Reshaping a minibinder for ribulose-phosphate 3-epimerase

A leucine sits on a surface helix of ribulose-phosphate 3-epimerase, an oily side chain with a lysine next door and a glutamate one turn away. It belongs to the mostly helical, largely acidic site that this 67-residue minibinder faced. All structures and binding effects here were computed rather than measured, and they may be mistaken.

Target sequence: MKDLVSASLLGCDLADLKNEIESIEKAGADWLHCDVMDGVFVNNISFGTPVLKCVKKAAGIPLDTHLMITDPIRYIDDYAELGSDMITFHLEAASDPQAVIDKIHAHGKSAGISIKPGTPVSAVKPYLESVDMVLVMTVEPGFGGQKFNPDTLEKISEIRYLLDSMGRPQVDIEVDGGINGQTVKLCREAGANVFVSGTYIFGVEDRKAAVKSLK

Starting binder: RLMDALAALSPSERRRNRRGWRLYLEYKRNGGDVTGDEARALVRGARILAAARRDGLTDDDISDFFR

In silico complex, binder last:
Amino acid sequence: MKDLVSASLLGCDLADLKNEIESIEKAGADWLHCDVMDGVFVNNISFGTPVLKCVKKAAGIPLDTHLMITDPIRYIDDYAELGSDMITFHLEAASDPQAVIDKIHAHGKSAGISIKPGTPVSAVKPYLESVDMVLVMTVEPGFGGQKFNPDTLEKISEIRYLLDSMGRPQVDIEVDGGINGQTVKLCREAGANVFVSGTYIFGVEDRKAAVKSLK
Amino acid sequence: RLMDALAALSPSERRRNRRGWRLYLEYKRNGGDVTGDEARALVRGARILAAARRDGLTDDDISDFFR
């Protein structure tokens, strides 16, 4: 299974978005991570549909859209049609997670399901047969600067175990929050293979070295 | 199931798993920098906890085994 870096655009200079996307792609990022926040599921607002149109126009790599919004089924059509390649929604935000997964797949897109640090693996287990990715949040969603939560290592390991036991080892496990050259080692060893990173890779002169340090 | 697997460990395997368990609990409490060798041991501890949860065991059950 190949290790991938998903570059979180919240960590870039948003006033210079086109050049930041080009720079991080040249640095070796595999996906662009687009955090969509509605101010209700999380206490912040970001990346509405007009901004995602601009991202899609500039992107030369797949869009990894992370919906931190209440009742995400309302927006699957919009984000799929705008060009998201992976659409991840939060288990805790959906009344019918399977219906969201089915709708994403009906657009021919990959479906991801996310859990917060406090959400047990048992809650996501029913959907592991359907999803293409599980996003294990390693901090609370919606705020930067939080410390990596090591309790999530056991969740990553359990999810990988369950997926292997189901004969679905190809399903990605993504981690987001406090991922750097130290914590990436822990997450990879536990079974994660997709690493979301923002300021760690954007906030340095040598972005190529920073991206490489996560692979 | 976990307890059967742990009971079957050789003395050297038991020491490695005990170290991993202790490192994992310490990292959960205090954090800190991790070497590559420590990362492998630490995640071994996380895997033990995950297996314990599957079997309905507590952290104390595991810590008692490694005492």

That leucine is the target's L186, and it lay against the binder's second helix, third helix and the loop between them. Below, residues numbered above 100 are the target's and the rest are the binder's. Each variant was built on the best design so far and compared with it.

The first variant combined V34I and R54M. In the loop, V34 rested on L186 and hydrogen-bonded to Q182 through its backbone, while R54 on helix 3 lay against Y161 and formed a salt bridge with E158. The pair ranked worse. The binder could not be placed reliably; losing the salt bridge may have hurt, but neither swap was tested alone.

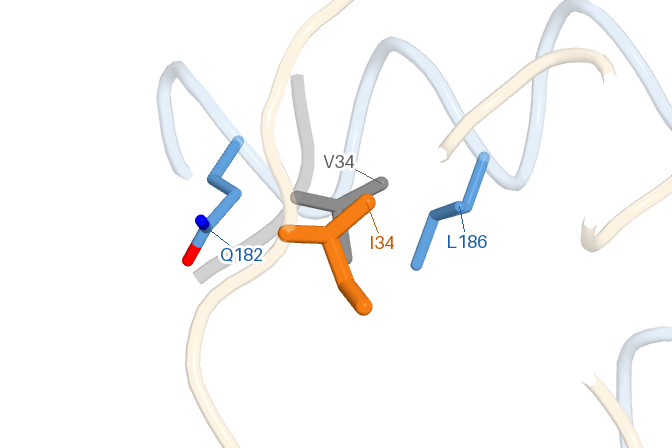
V34I beside target Q182 and L186, with the old side chain in gray, the new one in orange and target residues in blue. These views use one predicted model apiece and draw its polar contacts as dashes; some don't hold up in repeat predictions, and the text doesn't count them.

Next came A39V and A46M, both on helix 3. A39 grazed K185, L186 and E189, and A46 sat against L153 and E154. Predicted affinity fell. No dependable binding geometry emerged, perhaps because larger side chains crowded the closely spaced helices.

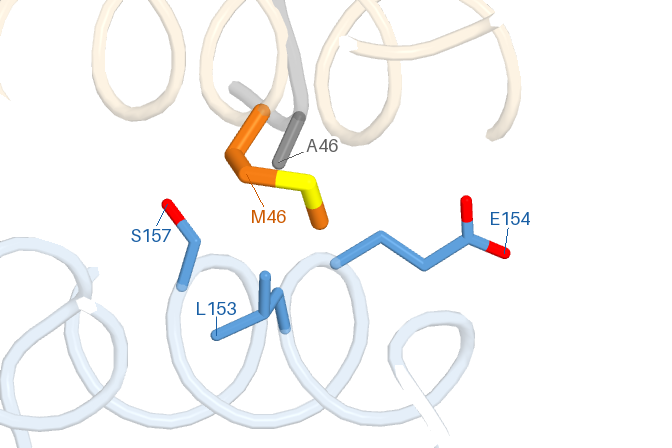
A46M, overlaid on the earlier pose, with target L153, E154 and S157.

L49G removed a helix 3 side chain that leaned on E154. The ranking hardly moved, and the swap was set aside. Glycine made no lasting contact, Y24 switched its hydrogen bond from E154 to D151, and K28 lost its salt bridge to D151. New loop contacts with Q182 and K185 may have offset the losses.

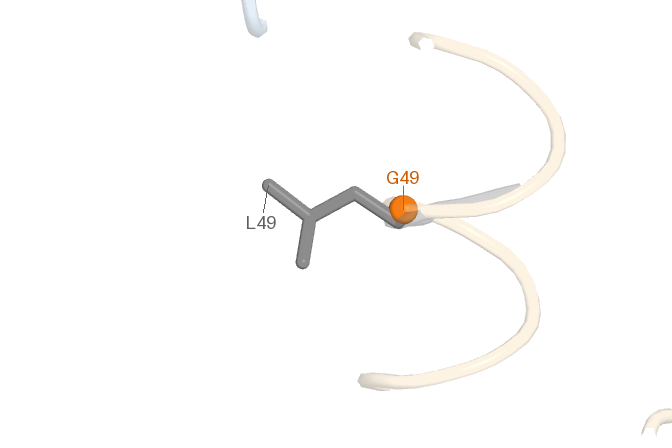
L49G, with the old binder overlaid on the new pose and no target residue near enough to draw.

Y27S and A46Y shrank a helix 2 tyrosine that covered P150 and L186 and enlarged the alanine facing L153 and E154. The predicted loss was large. With no trustworthy pose, either a cavity at 27 or a clash at 46 could account for it.

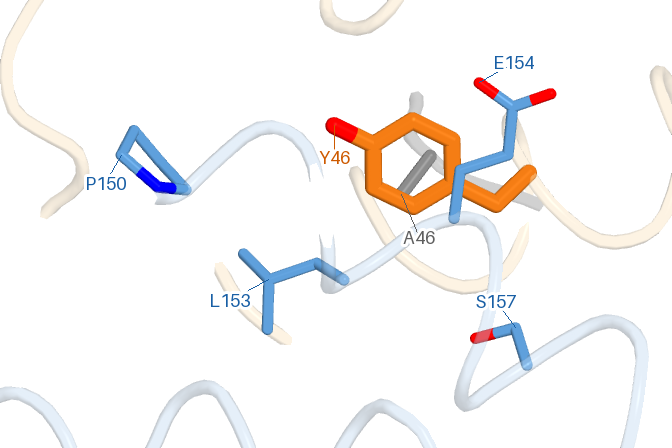
A46Y among target P150, L153, E154 and S157.

A46G, on its own, deleted the methyl group touching L153 and E154. This variant ranked far worse, and its placement was uncertain. Alanine probably both filled a small space and supported the helix better than flexible glycine. Alongside the bulkier swaps, this suggests a snug fit.

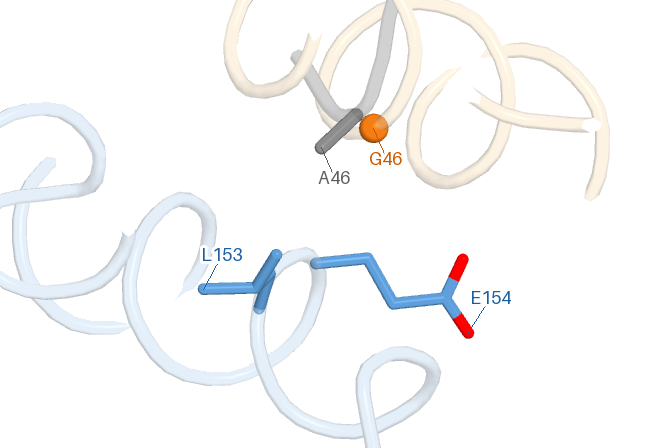
A46G next to target L153 and E154.

G36D and R47K both changed helix 3. G36 had no regular partner on the target, while R47 hydrogen-bonded to the backbone of E189. Predicted affinity rose sharply, making this the best design so far. D36 formed a salt bridge with K185, and K47 only brushed S157 and E189. Nearby, D33 settled against Q182 and the V34 backbone bonded to K185. The new charge pair is an appealing explanation, though the two swaps cannot be separated.

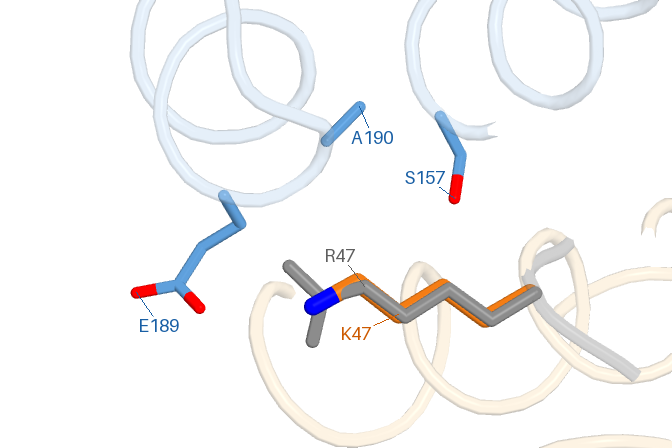
R47K near target S157, E189 and A190.

On that background, L49A shortened the leucine resting on E154. It underperformed in silico. Alanine still reached E154, and A50 and Y27 picked up contacts with E154 and F148, respectively. However, V34 and A39 let go of K185 and R54 lost its salt bridge to E158, so the cost may have arisen away from the swap itself.

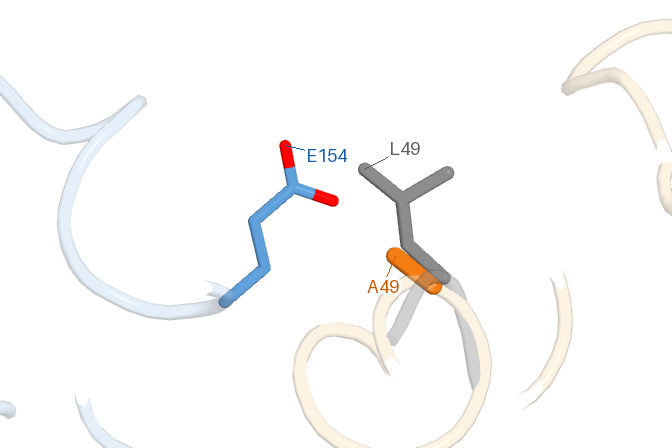
L49A facing target E154.

K28A trimmed a helix 2 lysine that lay on P150 and formed a salt bridge with D151. The swap was predicted to destabilize the complex. Alanine scarcely reached either residue, and a new contact between Y27 and F148 apparently did not replace the lysine's length and charge.

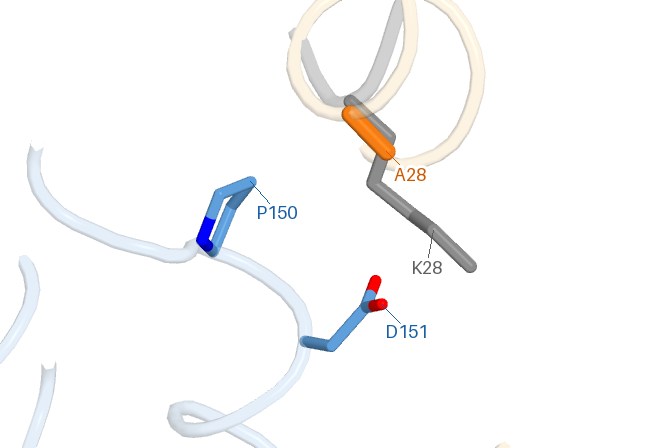
K28A opposite target P150 and D151.

One turn away, Y24A removed a ring that only skimmed P150, D151 and E154 in the best design so far. Predicted affinity dropped steeply. A24 had no stable contact, K28 came off P150, and R54 no longer lay against E158 and Y161. The tyrosine's own light contacts do not explain so large an effect; it may have helped position its neighbors at the interface.

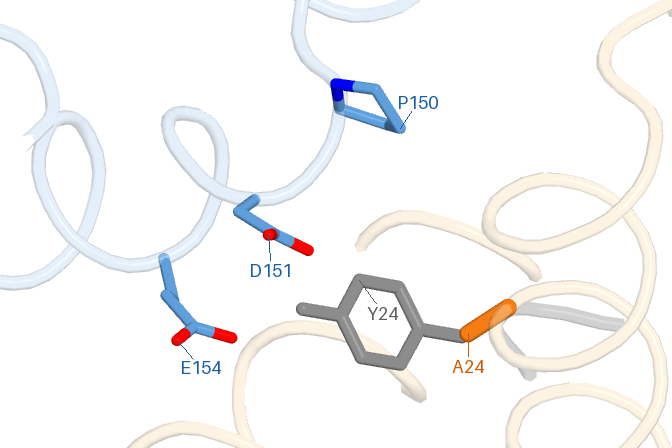
Y24A with target P150, D151 and E154.

L42I and L49G altered two helix 3 leucines, which touched L186 and E154, respectively. The result was a predicted gain, and both swaps were carried forward. I42 stayed on L186, while G49 made no steady contact. A39 now met L186, V34 met K185 and Y24 bonded to D151, although V43 left L186 and the salt bridges from D36 to K185 and R53 to E154 disappeared. Since L49G had been neutral earlier, isoleucine's branched shape may have helped, but that earlier test used a different background.

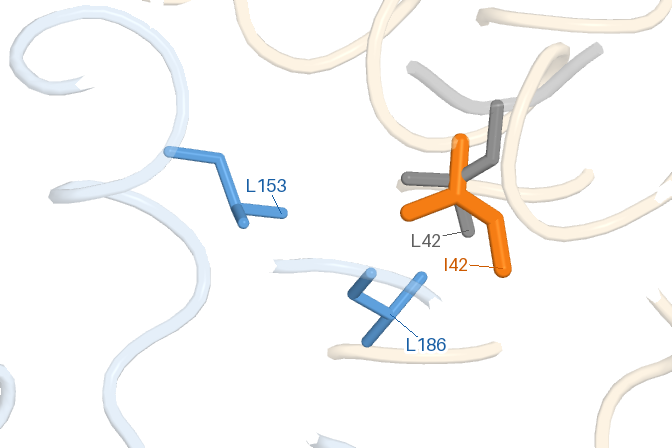
L42I alongside target L153 and L186.

Y27L put a smaller hydrophobic side chain in place of the ring spanning P150 and L186. It ranked far worse. Leucine touched the same residues, but the binder shifted on the target, suggesting that the broad aromatic ring set the docking geometry in a way that oiliness alone could not.

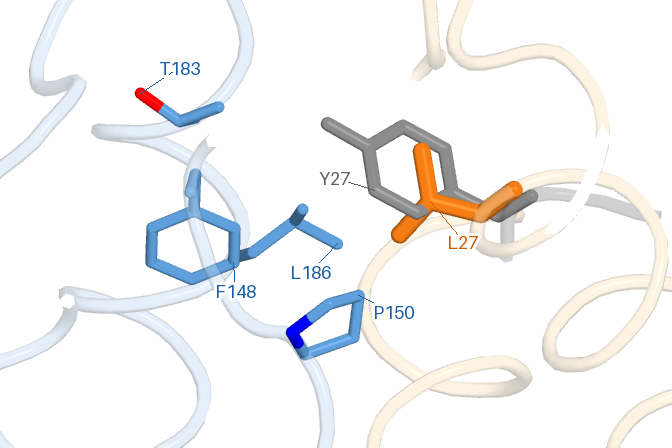
Y27L amid target F148, P150, T183 and L186.

G31P replaced a loop glycine that had no consistent target contact. This variant outperformed the best design so far in silico and took its place. Proline merely grazed P150, but D36 regained its salt bridge with K185, and Y24 traded D151 for a hydrogen bond and packing with E154. V34 lost its packing on K185, and R54 lost a salt bridge to E154. Proline restricts backbone motion, so it may have held the loop in a favorable shape.

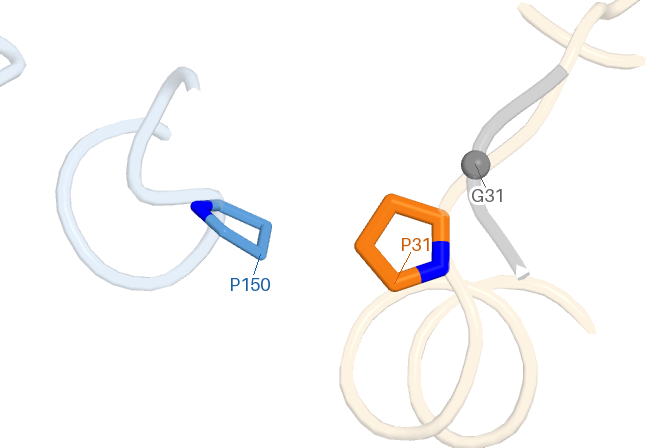
G31P close to target P150.

R40K and G49R followed on helix 3, where R40 rested against E189 and G49 just reached E154. Predicted affinity declined. K40 kept the E189 contact and R49 formed a salt bridge with E154, but Y24 and A50 lost their packing on that glutamate. The new arginine may have displaced more useful partners, though R40K could also have contributed.

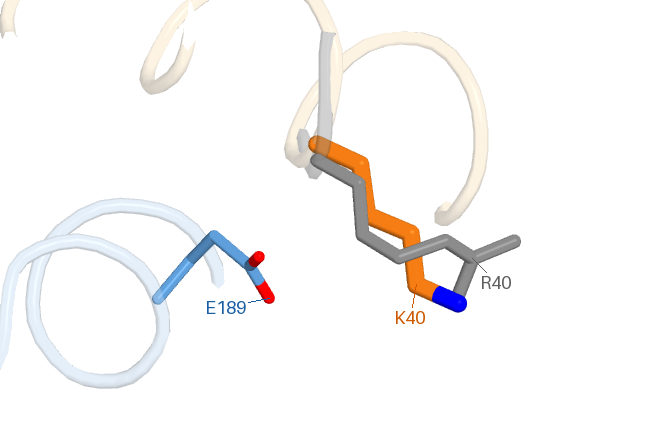
R40K beside target E189.

G49Q and R54W changed the same glycine near E154, along with the arginine that engaged E158 and Y161. Together they brought a predicted loss. Q49 lay against E154, Y24 lost its hold there, and W54 found no lasting partner. Giving up the E158 salt bridge and disturbing Y24 are both plausible causes.

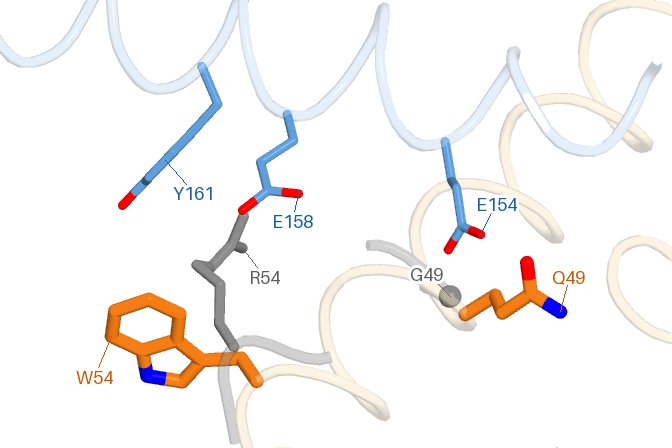
R54W and G49Q with target E154, E158 and Y161.

I42Q and V43M changed helix 3 neighbors that both touched L186, with V43 also meeting E189 and A190. The pair was predicted to destabilize the complex severely. No reliable pose was found, but a polar amide and a longer side chain may both be poor fits for this compact hydrophobic patch.

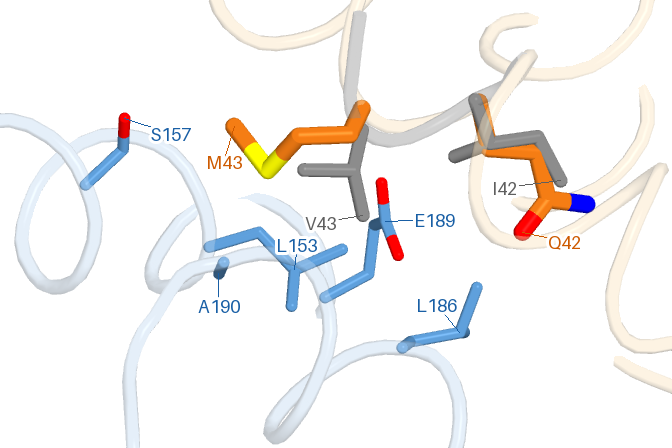
V43M and I42Q among target L153, S157, L186, E189 and A190.

R53E and R54P replaced helix 3 arginines that formed salt bridges with E154 and E158, respectively. The variant underperformed badly in silico, leaving its position on the target unresolved. Glutamate would be expected to repel this acidic surface, and proline could have distorted the helix as well as removing a charge.

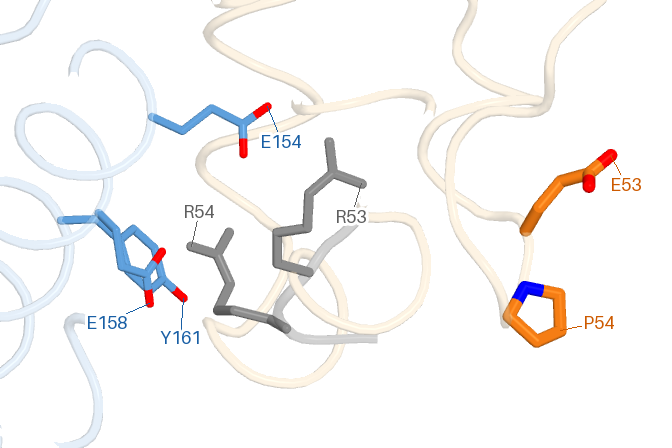
R54P and R53E, overlaid on the earlier pose, with target E154, E158 and Y161.

D33Y and R53E combined a change to the loop aspartate resting on Q182 with the same charge reversal opposite E154. Predicted affinity plunged, again without a credible pose. Both variants containing R53E fit the idea of charge repulsion, although a bulky tyrosine in the loop may have done its own damage.

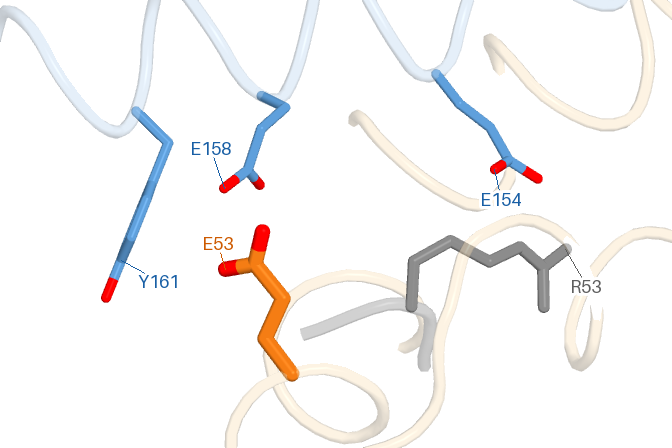
R53E, overlaid on the earlier pose, near target E154, E158 and Y161.

The best design overall carried G31P, G36D, L42I, R47K and L49G. It ranked far better than the start, with a confidently predicted interface.

Final binder: RLMDALAALSPSERRRNRRGWRLYLEYKRNPGDVTDDEARAIVRGAKIGAAARRDGLTDDDISDFFR

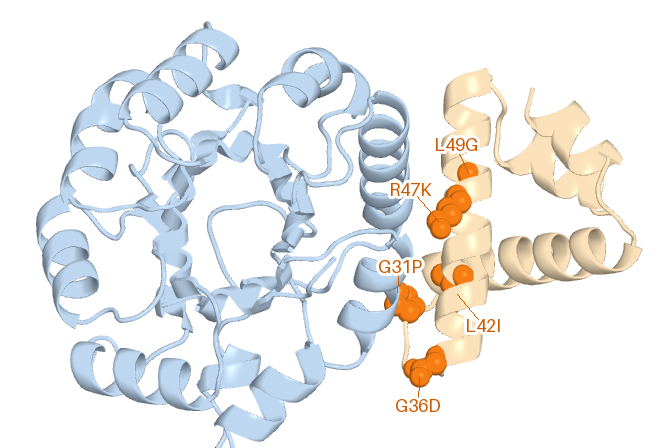
The final complex, with the target in pale blue, the binder in pale orange and side chains that differ from the start as orange spheres.

For this target, the predictions favored a closely fitted hydrophobic center: tyrosine at binder position 27 across P150 and L186, branched nonpolar residues at 42 and 43 on L186, and alanine at 46 against L153. Around it, they favored tyrosine at 24, lysine at 28, and arginines at 53 and 54 facing the acidic stretch of D151, E154 and E158. Near Q182 and K185, the preferred design offered backbone hydrogen bonds from V34 and an aspartate at 36, with proline at 31 in the adjoining loop. Position 49 needed no side chain. The predictions argued against shrinking either tyrosine or resizing A46 and, on the less direct evidence of paired swaps, against making the center polar or placing negative charge opposite the target's acidic helix.